# Swapping side chains on a minibinder for TrmO

The surface this binder covers on TrmO, the tRNA (N6-threonylcarbamoyladenosine(37)-N6)-methyltransferase, is mostly loops, with a little helix and strand. Methionine, proline and leucine offer nonpolar footholds among charged side chains and exposed backbone.

The target sequence: MKLYQIGTAYRSKEEMMRIEIYPRYAKGLDGIERLKKIYVLYWMHRLNEEDRKTLRAHPRGNKASPLTGVFALRSPMRPNPIGLTCVELVKRENNNLFVKGLDALDGSPVIDIKSG

The starting binder, 70 residues long: NKDDEYIEKRFQKAFSEFAKEGKIEDLKVLIRWFYAAFGDSDGLTEEEINQVIKDYFETGEIDFDYLQRR

Modelled complex:
């Protein structure tokens, strides 16, 4: 099974991120401007292999809460650290999508985009 | 337990790395990830996030007890 990085998310001004889609995937953007919201799937690339072995955590880091399986949580430490965020699509400039609400680190690999 | 200590240590390390690079907005992302607040009801306020960052620059550590008491 292979995942392809389709672009990269960079921090931009005014609480926006700029998603640069690589030229070979640019045709996949046709018609995207009609959407007000999109789902962005990104890789939390700063996690290491040991982090990916985590299968349980306390919700919100609260040690008084029950130890809970990561598939019942949204914690970043998990076997496949995929971020999933519904964002506002502000504009498209060529292969760049400008979005609000993407809670990703600067330089995050983008794996996929789906209609919101 | 060991998972809690590991998670806290990992976030502290990542936080210090981004702080040294001056990546303030990424520090806010790390705080939100640790708090894991999504949707409408459980997020930290911008003021609370800024307080965690301020305390880090004053002490060199993230106050996880502060985050958990919210």
């Amino acid at each position: 099974m292979k995942l392809y990085q389709i672009g990269t998310a960079y921090r931009s001004k005014e609480e926006m991120m700029r998603i640069e889609i690589y030229p070979r995937y640019a045709k996949g953007l046709d018609g995207i401007e009609r959407l007000k919201k999109i789902y962005v799937l990104y890789w939390m690339h700063r996690l290491n292999e040991e982090d990916r072995k985590t299968l349980r955590a306390h919700p919100r880091g609260n040690k008084a809460s029950p130890l809970t399986g990561v598939f019942a949580l949204r914690s970043p430490m998990r076997p496949n650290p995929i971020g999933l965020t519904c964002v506002e699509l502000v504009k498209r400039e060529n292969n760049n999508l400008f979005v609000k609400g993407l809670d990703a680190l600067d330089g995050s690999p983008v794996i996929d985009i789906k209609s919101g | 337990n060991k998972d809690d200590e590991y998670i806290e240590k990992r976030f502290q390390k990542a936080f210090s790395e981004f702080a040294k690079e001056g990546k303030i907005e990424d520090l806010k992302v790390l705080i939100r990830w640790f708090y894991a607040a999504f949707g409408d009801s459980d997020g930290l306020t911008e003021e609370e996030i800024n307080q965690v960052i301020k305390d880090y620059f004053e002490t060199g550590e993230i106050d996880f007890d502060y985050l958990q008491r919210r």

The binder's first helix lies against target residues Arg46, Asp51 and Met77, while its second covers the target loop from Asp103 to Asp106. All structures and binding outcomes here are computed, not measured. Each variant makes its swaps in the best binder so far, called the reference, and is compared with it.

## What does lysine in place of Arg70 do?

Predicted affinity is about the same. Either positive residue at the binder's tail only grazes target Arg60, so little changes at the interface.

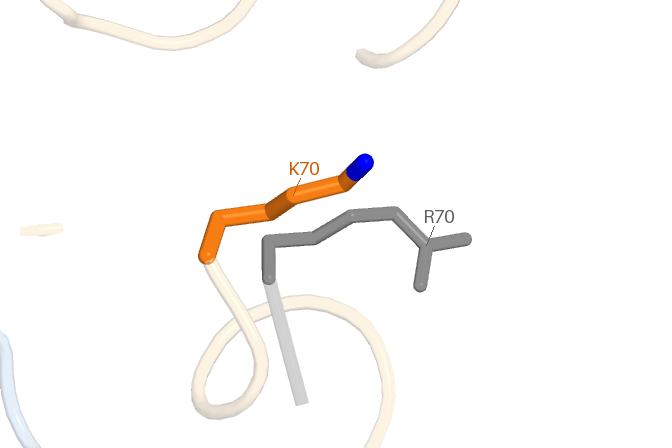
Lysine in place of binder Arg70, old side chain gray and new orange; target residues, blue in other close-ups, are too distant to appear. In every panel, a dashed line is a polar contact in that particular model; the discussion ignores those that don't recur across predictions.

## What about tryptophan in place of both Phe38 and Gln68?

The pair leaves predicted affinity essentially unchanged. Loop residue Phe38 has no steady partner, whereas Trp38 rests against target His58, Pro59 and Arg60, with a backbone hydrogen bond to the last. In the fourth helix, Trp68 touches target Arg60 and Gly61 but lacks glutamine's hydrogen bond to the Gly61 backbone. More contact need not mean a better design.

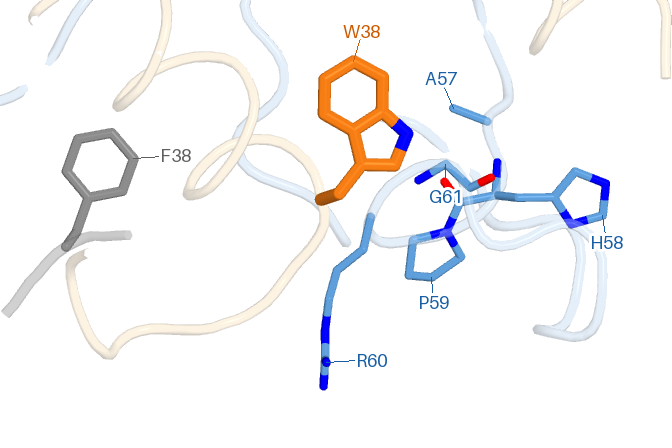
Tryptophan in place of binder Phe38 beside target residues Ala57 through Gly61, with the old binder overlaid on the new pose.

## How do leucine in place of Tyr6 and glutamine in place of Trp33 fare?

Together they make no clear difference to predicted affinity. In the first helix, Tyr6 lies against target Glu50, Asp51 and Met77 and hydrogen-bonds to Asp51; leucine hardly reaches this patch. In the second, Gln33 keeps tryptophan's contact with target Met44 and its hydrogen bond to the Asp103 backbone, but lets go of Pro76 and Leu105.

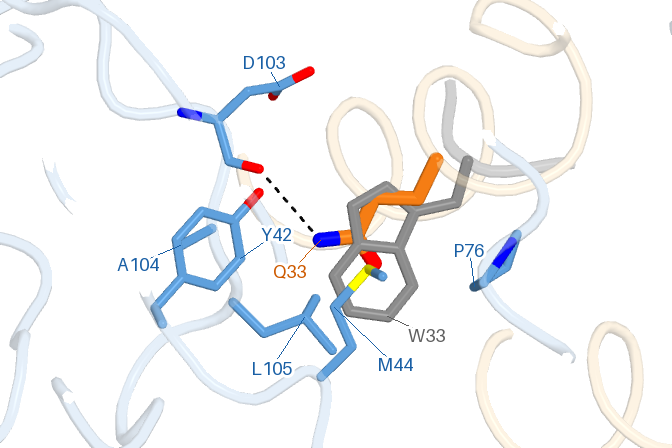
Glutamine in place of binder Trp33, near target Tyr42, Met44 and Asp103.

## What follows from tyrosine in place of Trp33 and glutamine in place of Phe38?

Predicted affinity holds level. Tyr33 covers the same nonpolar residues as tryptophan, while its hydrogen bond moves from the backbone of target Asp103 to that of Leu105. Gln38 adds a hydrogen bond to target Asp103, and binder Gln68 loses its bond to target Gly61.

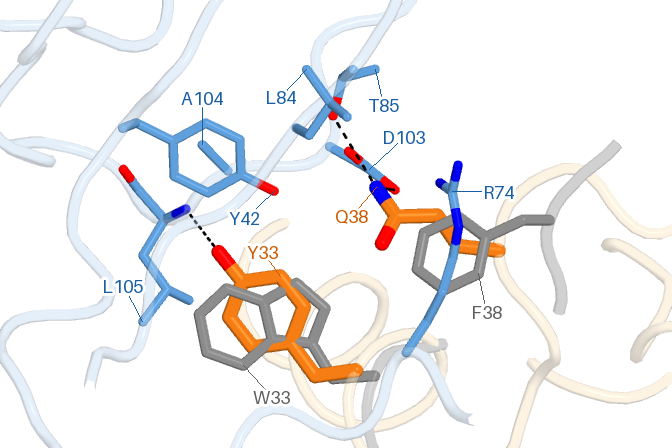
Tyrosine in place of binder Trp33 and glutamine in place of Phe38, near target Arg74, Asp103 and Leu105.

## Does isoleucine in place of Asp42 matter?

There is no appreciable shift in predicted affinity. This binder loop position goes from charged to nonpolar, but neither residue makes lasting contact with the target.

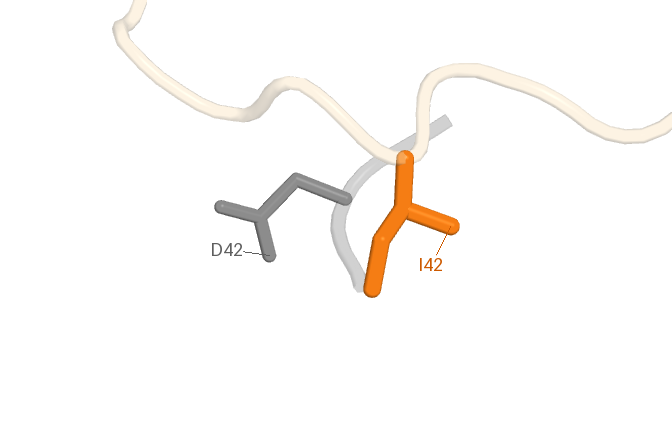
Isoleucine in place of binder Asp42, with the old binder overlaid on the new pose and no target residue near enough to draw.

## What does methionine in place of Gln68 change?

Predicted affinity stays much as it was. The side chain exchanges a hydrogen bond to target Gly61 for contact with Arg60. Binder Glu8 also gains a salt bridge to that arginine, while binder Tyr6 eases off target Asp51.

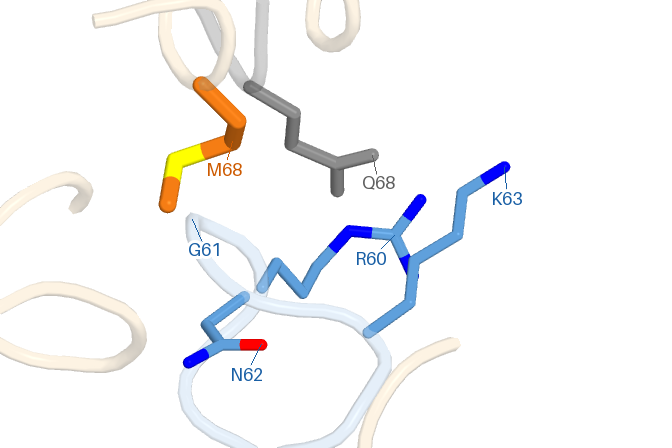
Methionine in place of binder Gln68, beside target residues Arg60 through Lys63.

## How does phenylalanine in place of Leu30 do?

It roughly ties the reference in predicted affinity. Leu30, in the second helix, leans on target Leu105, a contact the larger ring does not maintain. A new salt bridge between binder Glu21 and target Arg46 may compensate.

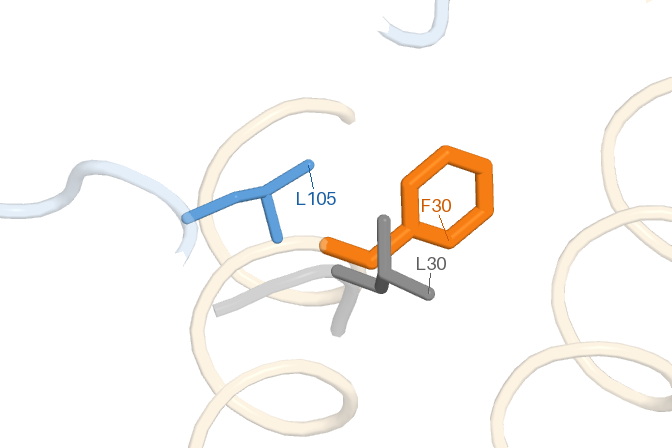
Phenylalanine in place of binder Leu30, with target Leu105.

## What happens with tryptophan in place of Glu8?

Predicted affinity barely moves. The first helix loses its salt bridge to target Lys63, tryptophan finds no steady partner, and binder Gln68 leaves target Gly61. These contacts appear dispensable here.

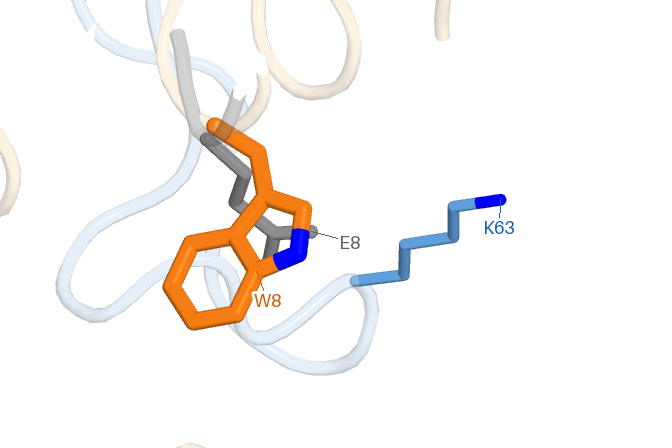
Tryptophan in place of binder Glu8, with target Lys63.

## What about aspartate in place of Asn1?

The variant's predicted affinity is similar to the reference's. At the binder's tip, asparagine only brushes target His58 and Leu67, and aspartate brushes just Leu67, leaving the new charge without a target partner.

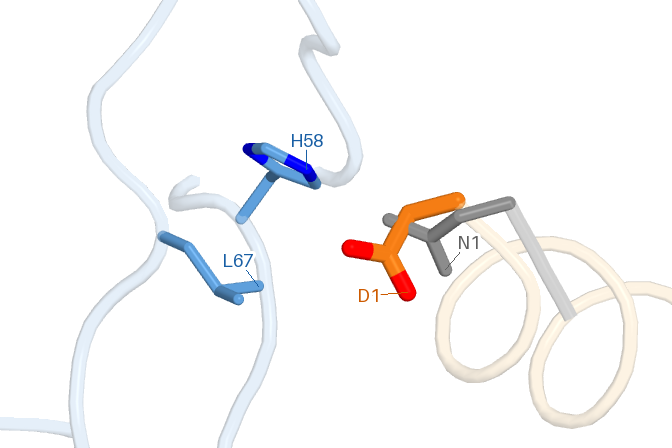
Aspartate in place of binder Asn1, with target His58 and Leu67.

## What do leucine in place of Tyr6 and lysine in place of Glu8 do?

Again predicted affinity is about level, so the starting design remains the reference. Both positions lose their contacts, including the hydrogen bond to target Asp51 and the salt bridge to Lys63. Among the shifts elsewhere, binder Arg10 meets target Asn48 and binder Lys23 pairs with target Asp106, possibly offsetting the losses.

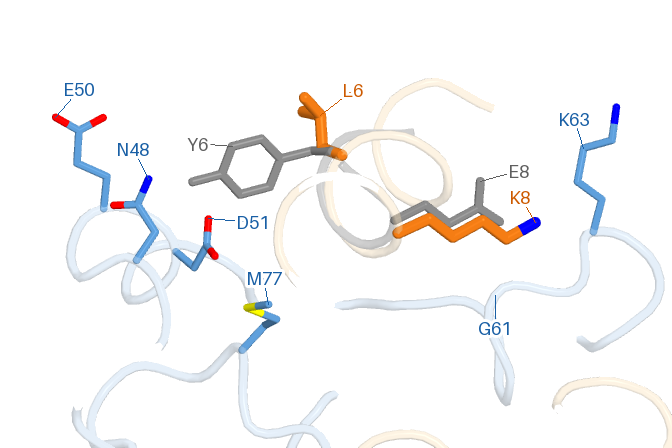
Leucine in place of binder Tyr6 and lysine in place of Glu8, with target Asp51, Lys63 and Met77.

## How does glutamine in place of Trp33 fare alone?

Predicted affinity is higher, and this variant becomes the reference. Glutamine gives up the ring's contacts with target Pro76 and Leu105, retains Met44 and the Asp103 backbone bond, and adds a hydrogen bond to target Tyr42. Nearby, binder Ala37 meets target Pro59 and forms a backbone hydrogen bond with target Arg74, while binder Phe38 reaches target Leu73.

A slimmer side chain that both donates and accepts hydrogen bonds may let this region settle closer. The same swap brought no gain alongside leucine in place of Tyr6, which suggests that losing the tyrosine cancelled the benefit.

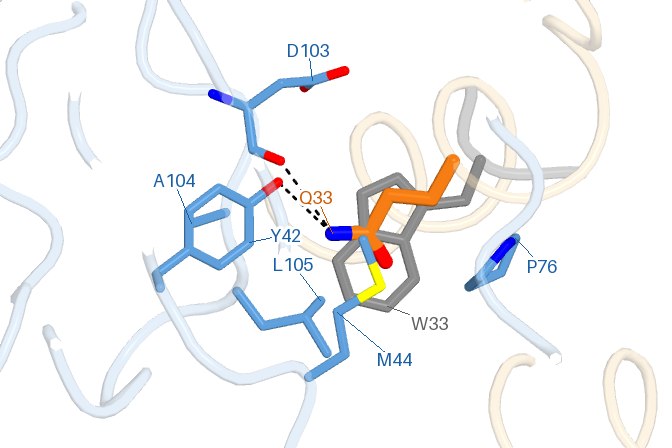
Glutamine in place of binder Trp33, with target Tyr42, Met44, Pro76 and Asp103.

## What about tryptophan in place of Glu25 and tyrosine in place of Gln33?

Predicted affinity is far lower. In the reference, Glu25 in the second helix lies against target Arg11, and Gln33 bonds to target Tyr42 and Asp103. The variant cannot be placed reliably on the target, so it has no contacts to interpret. Tyr33 was tolerated earlier, which casts suspicion on Trp25, but neither swap is isolated.

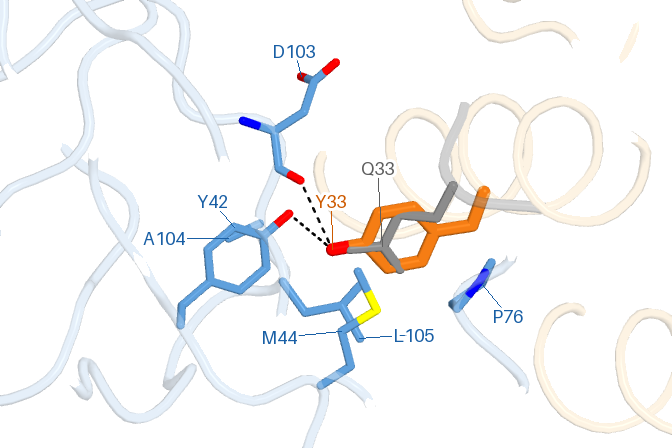
Tyrosine in place of binder Gln33, with target Tyr42, Met44 and Asp103.

## What does leucine in place of Gln33 do?

This single swap sends predicted affinity much lower and leaves the binder's placement uncertain. Leucine is close to glutamine in size, but its side chain cannot hydrogen-bond. Tryptophan, tyrosine and glutamine all bond to the target backbone wherever their contacts can be read, so a polar group probably matters here. Gln33 stays.

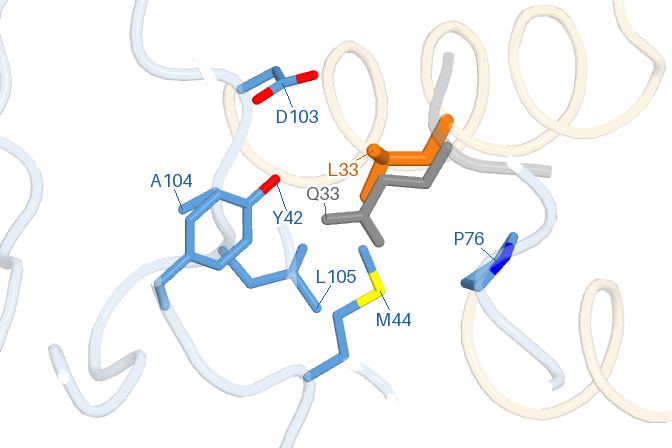
Leucine in place of binder Gln33, with target Tyr42, Asp103 and Leu105.

## What happens with isoleucine in place of Phe18?

The result is higher predicted affinity, and Ile18 joins Gln33 in the reference. Both old and new side chains extend from the first helix to target Arg46 and Leu105. Around them, salt bridges appear from binder Glu21 to target Arg46 and from binder Lys23 to target Asp106. The smaller residue may make room for both, though each bridge has appeared separately without a gain.

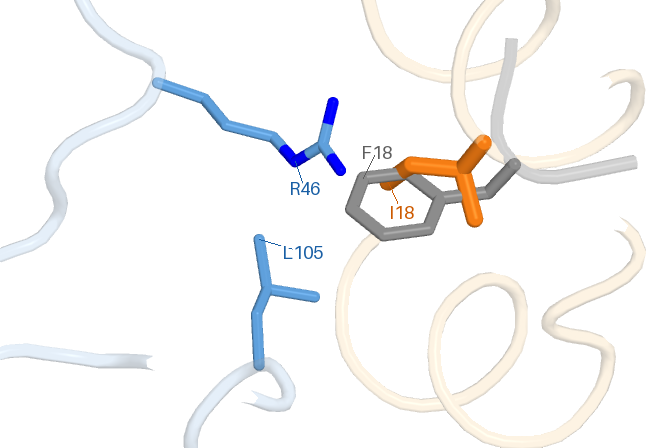
Isoleucine in place of binder Phe18, with target Arg46 and Leu105.

## How do isoleucine in place of Ala14 and tyrosine in place of Phe38 fare?

Predicted affinity is higher with the pair, and both are carried forward. Ala14 has no steady contact, but the longer isoleucine, a helical turn from Ile18, reaches target Arg46. Tyr38 loses phenylalanine's contacts with target Pro59 and Leu73 and only skims Arg74. Nonpolar contact along the arginine's carbon chain is a plausible explanation, although neither swap can be credited alone.

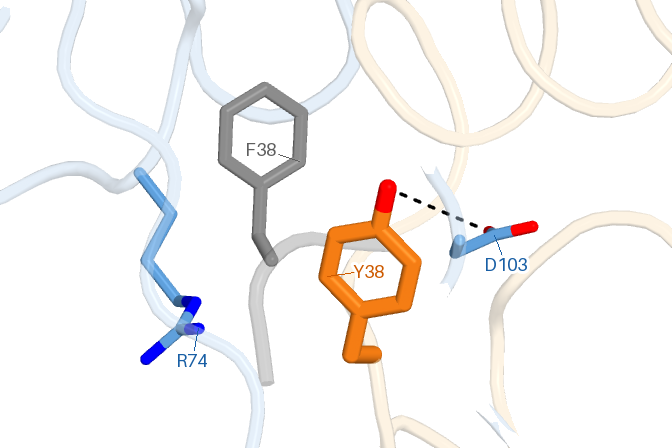
Tyrosine in place of binder Phe38 near target Arg74 and Asp103, with the old binder overlaid on the new pose.

## What does arginine in place of Ile18 change?

Predicted affinity is lower, so isoleucine stays. Arginine still touches target Arg46 and adds a hydrogen bond to the Asp106 backbone, but it loses target Leu105 and brings its positive charge close to Arg46. Repulsion and lost nonpolar contact probably outweigh the new bond, even though binder Lys23 no longer crowds that target arginine.

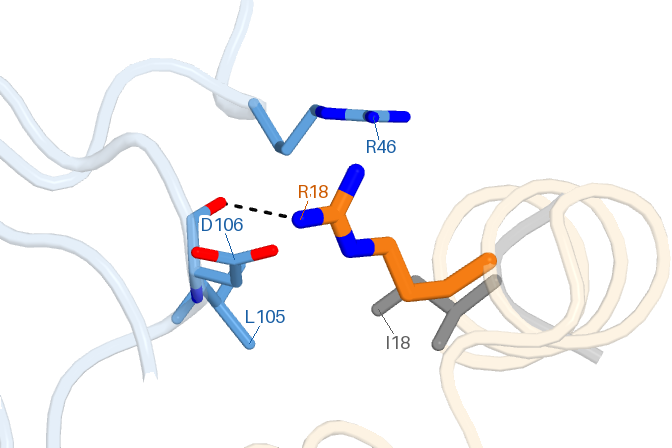
Arginine in place of binder Ile18, with target Arg46, Leu105 and Asp106.

## The resulting design and what TrmO wants

The best design carries isoleucine in place of both Ala14 and Phe18, glutamine in place of Trp33, and tyrosine in place of Phe38. Its predicted affinity is far higher than the starting binder's, and its interface is modelled with confidence.

Its sequence: NKDDEYIEKRFQKIFSEIAKEGKIEDLKVLIRQFYAAYGDSDGLTEEEINQVIKDYFETGEIDFDYLQRR

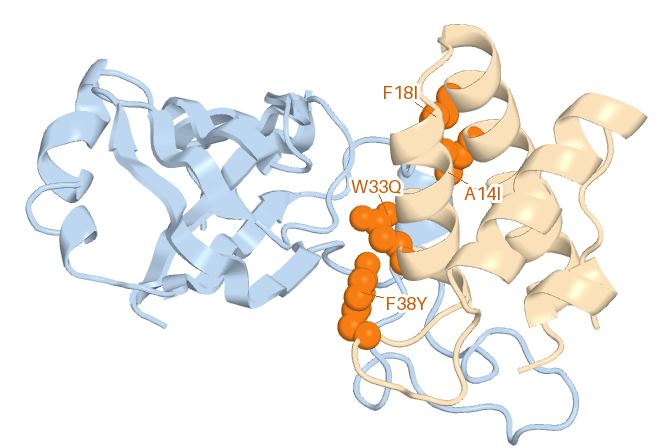
The final complex, target pale blue and binder pale orange, with side chains that differ from the start as orange spheres.

The predictions favor an interface carried by the binder's first two helices. On the second, position 33 does best with glutamine, which touches target Met44 and bonds to the Asp103 backbone; its bond to target Tyr42 does not persist in the final model. Binder Val29, Leu30 and Phe34 cover nonpolar patches at target Leu105, Pro76 and Met77. Binder Asp26 and Arg32 form salt bridges with target Arg11 and Asp103, respectively, though no variant tests them.

On the first helix, the predictions favor a compact nonpolar side chain at position 18, against target Arg46 and Leu105. Isoleucine also suits position 14, at least together with Tyr38. Binder Tyr6 and Arg10 engage target Asp51, and the tyrosine seems worth keeping alongside Gln33.

The modelled results argue against leucine at binder position 33, a positive charge at position 18, and the combination of Trp25 with Tyr33. The swaps tried at the binder's ends and at positions 8, 30, 42 and 68 leave predicted affinity largely unchanged.